The target is a rubredoxin from Sutterellaceae: MAQETIDRLLDRLNRERIGAETKMQCKVCWYVYDPKQGCEEFDIAPDTPFYDLPDFFTCPGCGNEKAGFIPLNSDEEPAQ

The starting design is a 71-residue minibinder: SMISKAEALRIIRALDDDFNRKVARVKRAAGIAPDSDDVDAVPEPADREVMRLDDATNAQIRAVMRRARPS

The two are predicted to dock like this:
């Protein structure tokens, strides 16, 4: 449905707006994915950009989908 | 100025719902059929508007998260 077109647009946006080192935060549980650290739970090596994560990646904190993460700006990084 | 995490999550869900409604309106105004397989037929103004809406929504979500710092 309309979701497929939106997903392709968001993929392009992410590759154009999100750098290889950009942290991404889950909108539900606020888990932060840090590309420099990767994610052991999904066997994701350090230095893996968010846009290179597999489509089946889910938030290790709450199971939210990959599309539910948003990029963090350096001046808006949440504490803790 | 500070809000609870539960309130922040309710606001964030509302922002996501609003984003989805706005995108649906943009697609409808551009004449895009919901089951169309011609993704390349998305007009450039509609494409840009979706990008602008996504940027604006993400900025609002980040601001809400900043107001709900755990302490």
């Amino acid at each position: 449905m309309a979701q497929e077109t939106i997903d392709r647009l968001l993929d392009r946006l992410n590759r154009e707006r999100i750098g290889a080192e950009t942290k991404m935060q889950c909108k539900v549980c606020w888990y932060v994915y840090d590309p420099k650290q990767g994610c052991e739970e999904f066997d994701i090596a350090p230095d893996t950009p968010f846009y290179d994560l597999p489509d089946f990646f889910t938030c290790p904190g709450c199971g939210n989908e990959k599309a539910g993460f948003i990029p963090l700006n350096s001046d808006e990084e949440p504490a803790q | 100025s500070m809000i609870s995490k539960a309130e922040a999550l309710r606001i964030i869900r509302a922002l996501d719902d609003d984003f989805n409604r706005k995108v649906a309106r943009v697609k409808r105004a551009a004449g895009i059929a919901p089951d169309s397989d011609d993704v390349d037929a998305v007009p450039e103004p509609a494409d840009r508007e979706v990008m602008r809406l996504d940027d604006a929504t993400n900025a609002q979500i980040r601001a809400v998260m900043r107001r709900a710092r755990p302490s």

The site has two parts. The target's N-terminal helix presents hydrophobic I6, L9, L10 and L13 alongside positively charged R8, R12 and R17. Its strands and loops supply a second patch around K27, V28, W30 and I70. The binder spans both with two helices and a connecting loop.

All structures and binding changes here are computed rather than measured, reflecting how a prediction model rates each variant's interface. Each variant is compared with the baseline, the best design so far.

## A14R

What does arginine do in place of the binder's A14, a first-helix residue with no consistent target contact? Predicted affinity holds level, and the baseline stays. The arginine finds no lasting partner either. Elsewhere, binder D40 gains a salt bridge to target R12, without evident benefit.

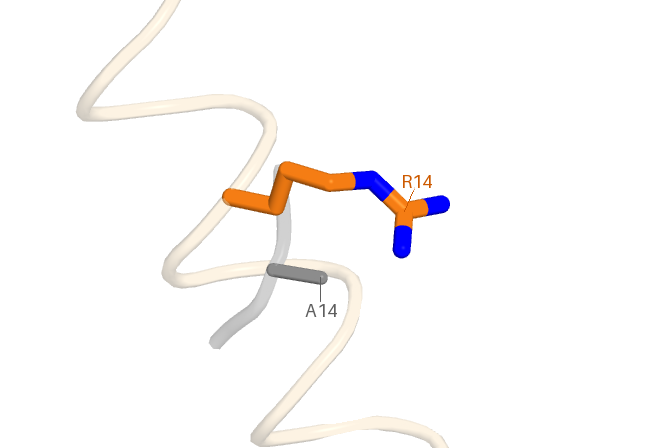
A14R, with the old side chain gray and the new one orange; target residues, blue in close-ups, are too distant to appear. Here and below, any dashes link polar atoms that lie close in one sampled model; the description keeps to bonds found in a majority of the models.

## D54P

On the second helix, binder D54 rests against target L10 and forms a salt bridge with target R17. How does proline fare there? The variant is predicted to bind far worse, with no reliable placement on the target. Proline removes the charge and cannot donate a backbone hydrogen bond, so it probably disturbs the helix.

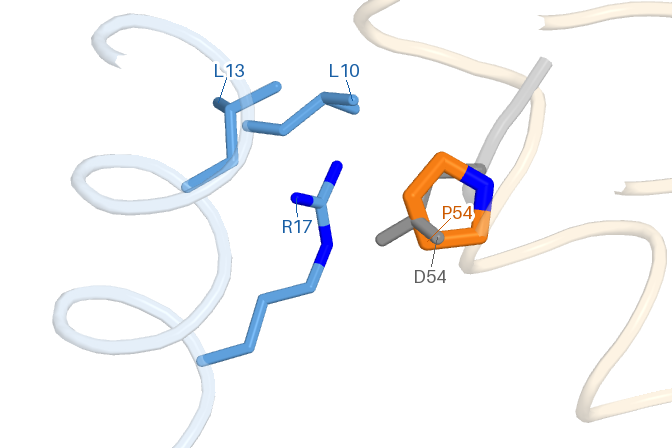
D54P beside target L10, L13 and R17.

## R69N

What happens when R69, in the binder's tail and touching target A79, becomes asparagine? The variant scores about even with the baseline and is not kept. N69 only grazes target W30, suggesting that the original tail contact contributes little.

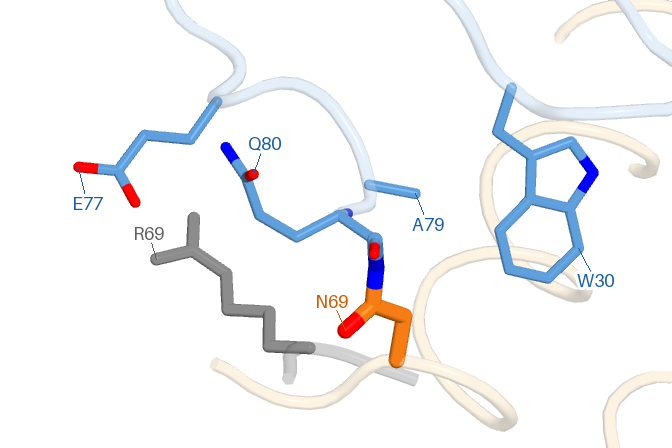
R69N with target W30, E77, A79 and Q80.

## N58Y

Binder N58, on the second helix, lies against target I70. What does tyrosine do here? Predicted affinity falls sharply, and the binder's position becomes uncertain. The ring may be too large for the space, though there are no dependable contacts to confirm this.

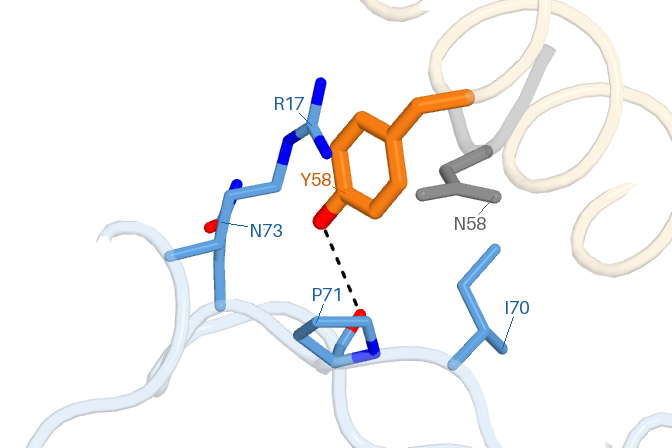
N58Y near target R17, I70, P71 and N73.

## V39R

How does the binder's connecting loop respond when V39, which leans on target R8, becomes arginine? Predicted binding is essentially unchanged, and valine stays. R39 just brushes target R8 and R12; the loop may let it keep mostly clear of these like charges.

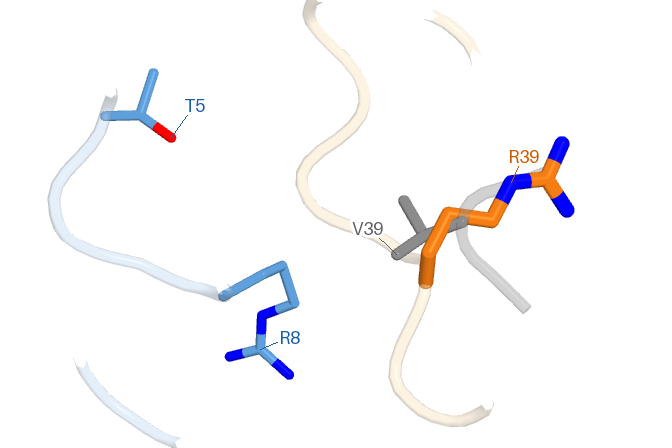
V39R beside target T5 and R8.

## P34E/D47N

Binder P34, in the loop, skims target A2, while D47, on the binder's second helix, forms a salt bridge with target R12. What follows from P34E/D47N? The pair scores level with the baseline and is set aside. E34 has no stable contact, and N47 settles against target L13. Binder D40 now pairs with target R12, perhaps covering for the lost bridge.

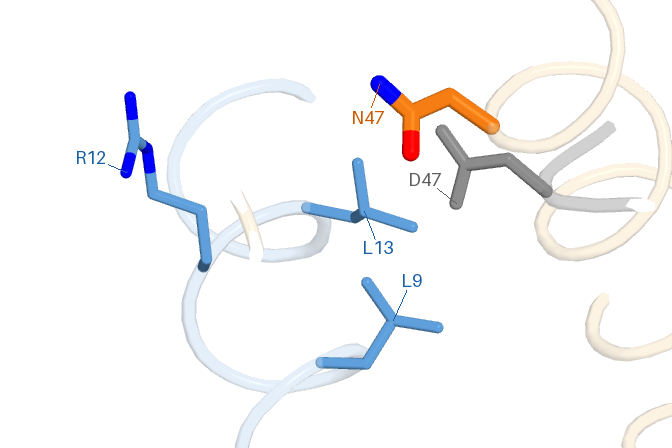
D47N with target L9, R12 and L13.

## D47S/R69D

What if D47S/R69D replaces the binder residues that meet target R12 and A79? Predicted affinity hardly moves, so the baseline stands. S47 lightly touches target L13, and D69 has no regular partner. Binder D40 again bridges to target R12, which may compensate.

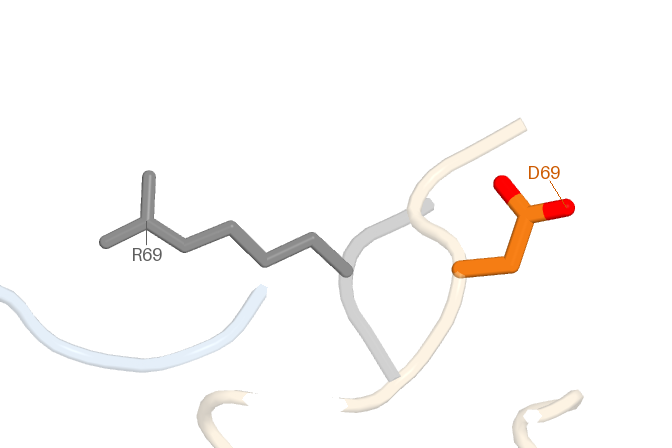
R69D, with the old binder overlaid on the new pose and no target residue near enough to draw.

## I32F/M65R

Binder I32, in the loop, has no persistent contact, whereas M65, on the second helix, nestles among target K27, W30 and I70. How does I32F/M65R compare? It is expected to be a much weaker binder, and no trustworthy arrangement emerges. Putting a charge in methionine's largely nonpolar niche is a plausible cause, but the two substitutions cannot be separated.

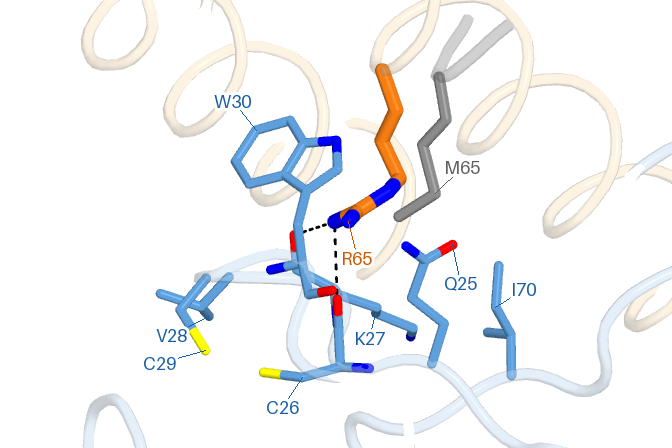
M65R among target residues Q25 through W30 and I70.

## K5S/V42K

On the binder's first helix, K5 lies against target W30, while V42 in the loop makes no steady contact. What does K5S/V42K do? It is predicted to weaken binding, and the binding geometry is left unresolved. Serine may be too short to cover the tryptophan ring, or the new lysine may repel the target's arginines.

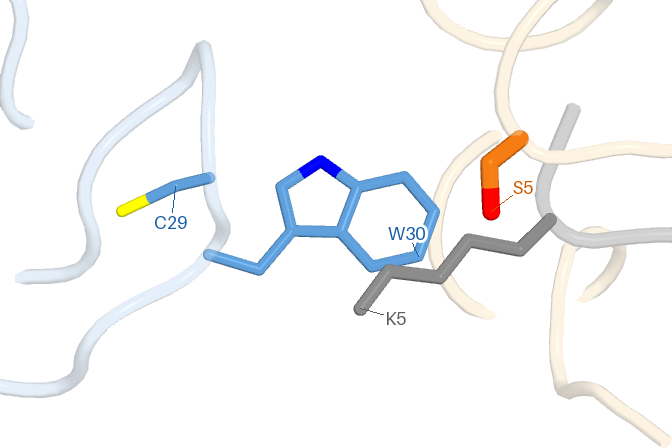
K5S beside target C29 and W30.

## M65K

What happens when binder M65 alone becomes lysine, amid target K27, W30 and I70? The variant scores below the baseline. K65 touches target Q25, K27 and W30 and hydrogen-bonds to the backbone of target C26, K27 and C29, while binder I12 loses contact with target K27. The new bonds probably fail to repay the cost of stripping water from a charged group.

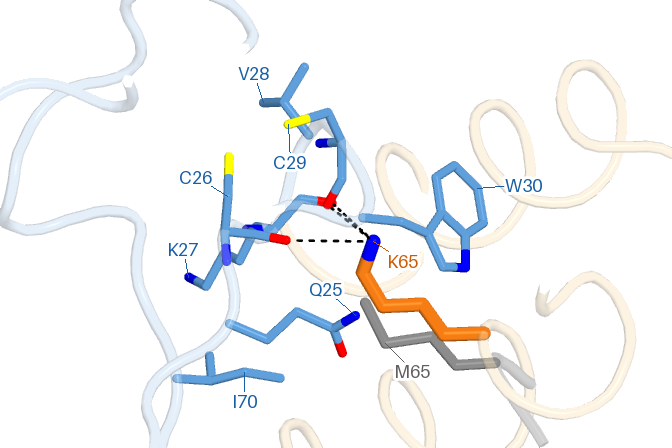
M65K among target residues Q25 through W30 and I70.

## K27L/D47N

The binder's own K27, on its first helix, scarcely reaches target T5, and its D47 pairs with target R12. How does K27L/D47N fare? Predicted affinity rises, and this variant becomes the baseline.

L27 packs against target M1 and L9, while N47 hydrogen-bonds to target R12 and touches target L13. Binder A24, D40 and V42 gain contacts with target M1, R12 and L9, respectively. Leucine is the likelier contributor, since it suits this nonpolar surface and the earlier variant containing D47N shows no gain.

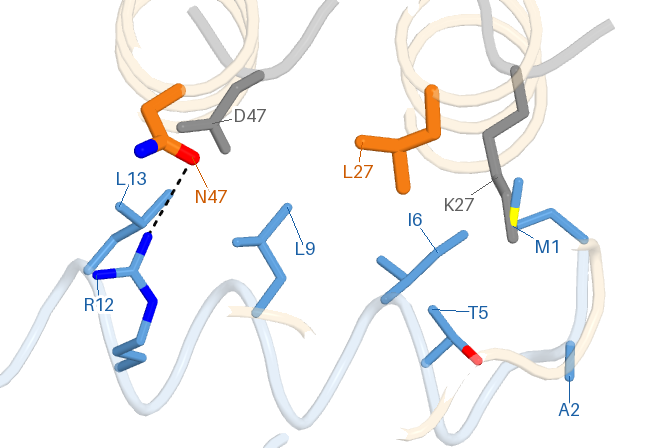
K27L/D47N with target M1, A2, T5, I6, L9, R12 and L13.

## A24E

Binder A24, on the first helix, now touches target M1. What does glutamate change? Predicted binding stays about the same, and alanine is retained. E24 keeps the contact and hydrogen-bonds to that methionine's backbone, but binder V42 loses target L9. The effects may cancel.

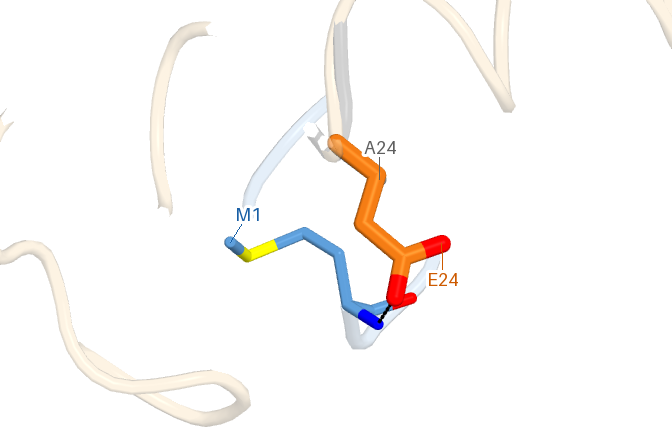
A24E beside target M1.

## A24R/M65R

What if arginines replace both binder A24, against target M1, and binder M65, against target W30? The variant scores far below the baseline. R24 touches target M1 and I6, and R65 hydrogen-bonds to target Q25 while still meeting W30. However, binder K5, D16 and N20 lose contacts with target C29, K27 and I6, respectively. Neither substitution is isolated, though every variant with a positive charge at position 65 is predicted to bind worse.

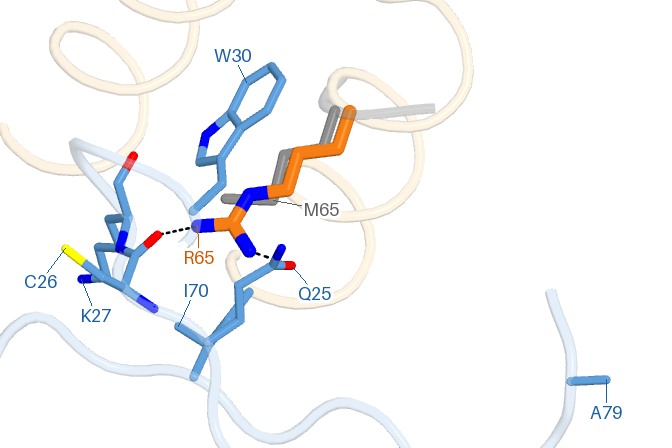
M65R with target Q25, C26, K27, W30, I70 and A79.

## N47D

Binder N47 hydrogen-bonds to target R12 and rests on target L13. What does returning to aspartate do? It is predicted to strengthen binding and is carried forward. D47 keeps the L13 contact and restores the salt bridge, a charge pairing that likely explains the gain. The new baseline differs from the start only by K27L, so that substitution is favorable on its own.

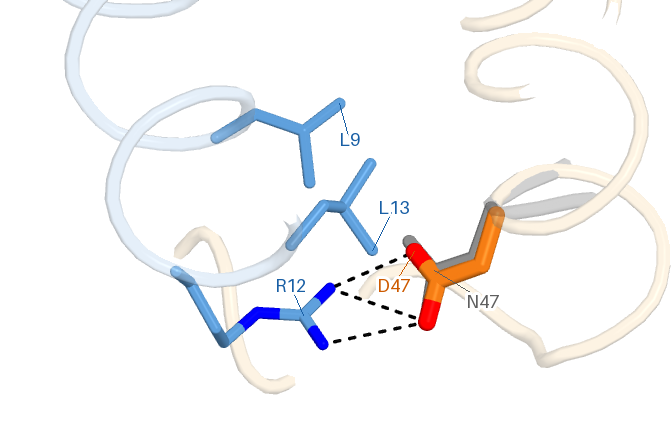
N47D with target L9, R12 and L13.

## D54N

How does asparagine compare with binder D54, which contacts target L10 and pairs with target R17? This variant is predicted to bind better and becomes the baseline. N54 stays against target L10 and hydrogen-bonds to both target N14 and R17. A neutral amide can donate as well as accept hydrogen bonds, and may be easier to bury beside leucine than a charge.

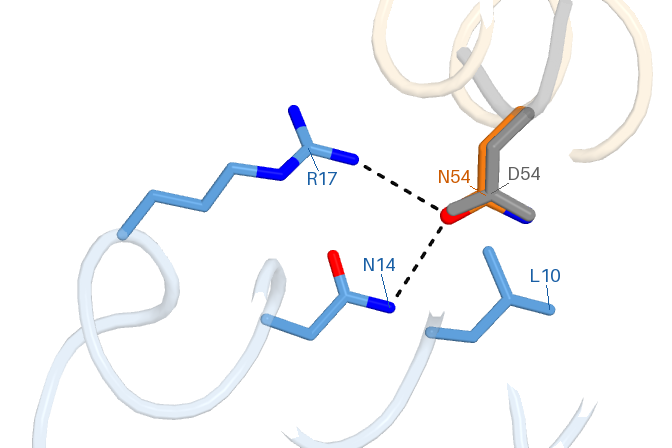
D54N beside target L10, N14 and R17.

## L27A

Binder L27 sits against target M1 and L9. What happens when it shrinks to alanine? Predicted affinity falls, so leucine stays. A27 only brushes target M1, binder A24 loses its contact there, and the loop's backbone hydrogen bonds rearrange. This position seems to need a nonpolar side chain long enough to reach the target helix.

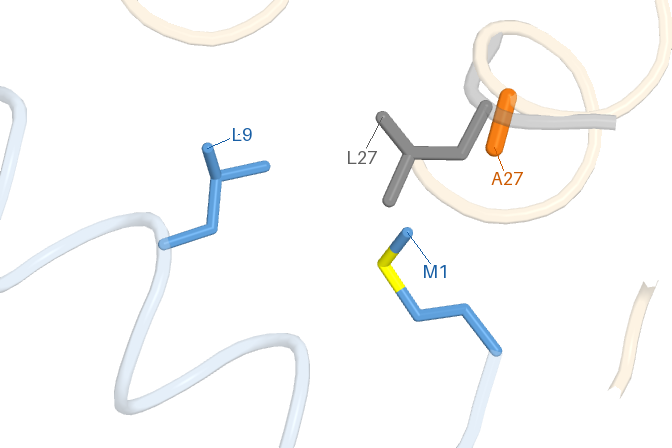
L27A with target M1 and L9.

## I61W

What does tryptophan do in place of binder I61, which meets target I70 from the second helix? The variant is expected to be a far weaker binder. W61 reaches target K27 as well as I70, but binder K5, L9 and D16 lose contacts with target C29, W30 and K27, respectively. The bulky ring probably pushes the first helix out of position.

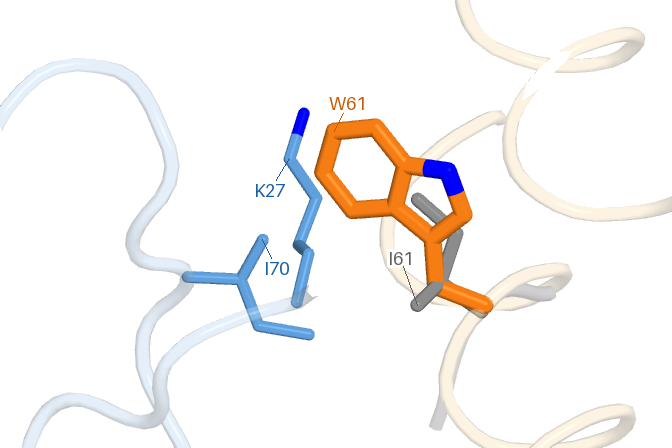
I61W beside target K27 and I70.

## S36Q/V42Y

In the binder's loop, S36 makes a backbone hydrogen bond with target T5, and V42 touches target L9. How does S36Q/V42Y fare? It scores on a par with the baseline and is not adopted. Y42 still meets target L9, while Q36 merely skims target M1 and T5. Binder D37 gains a backbone hydrogen bond with target R8, but binder A24, L27 and P34 shed contacts, suggesting a rearrangement with no net benefit.

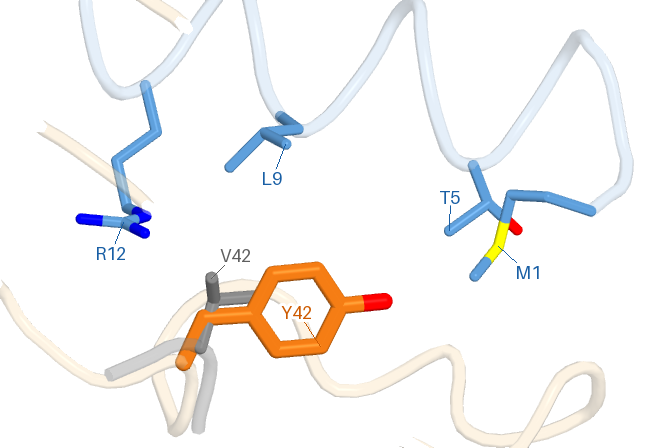
V42Y with target M1, T5, L9 and R12.

## The resulting design

The best design carries K27L/D54N and is predicted to bind far better than the start, with a confidently modelled interface: SMISKAEALRIIRALDDDFNRKVARVLRAAGIAPDSDDVDAVPEPADREVMRLNDATNAQIRAVMRRARPS

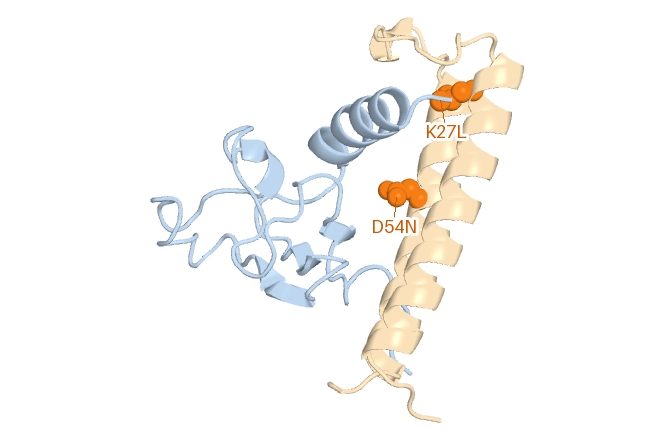
The final complex, with the target pale blue, the binder pale orange and the K27L/D54N side chains as orange spheres.

## What this target wants

Along the target's helix, the predictions favor nonpolar packing bordered by matched polar groups. Leucine at binder position 27 covers target M1 and L9, doing better than lysine or alanine. At binder position 54, asparagine links target N14 and R17. With leucine in place, aspartate is preferred over asparagine at position 47, opposite target R12. Binder F19, V23, V50 and M51 add packing, and D40 and D55 add salt bridges, though these positions are untested.

At the target's W30 and I70 patch, the predictions favor keeping binder N58, I61 and M65: a small amide and moderately sized hydrophobic side chains. Binder K5, against target W30, may also matter, but it is changed only as part of a pair.

The substitutions tried at binder positions 14, 34, 36, 39 and 69 come with little change in predicted binding. The choices to avoid are proline at 54, large aromatic rings at 58 or 61, and positive charge at 65, even when the new side chain makes extra contacts in the model.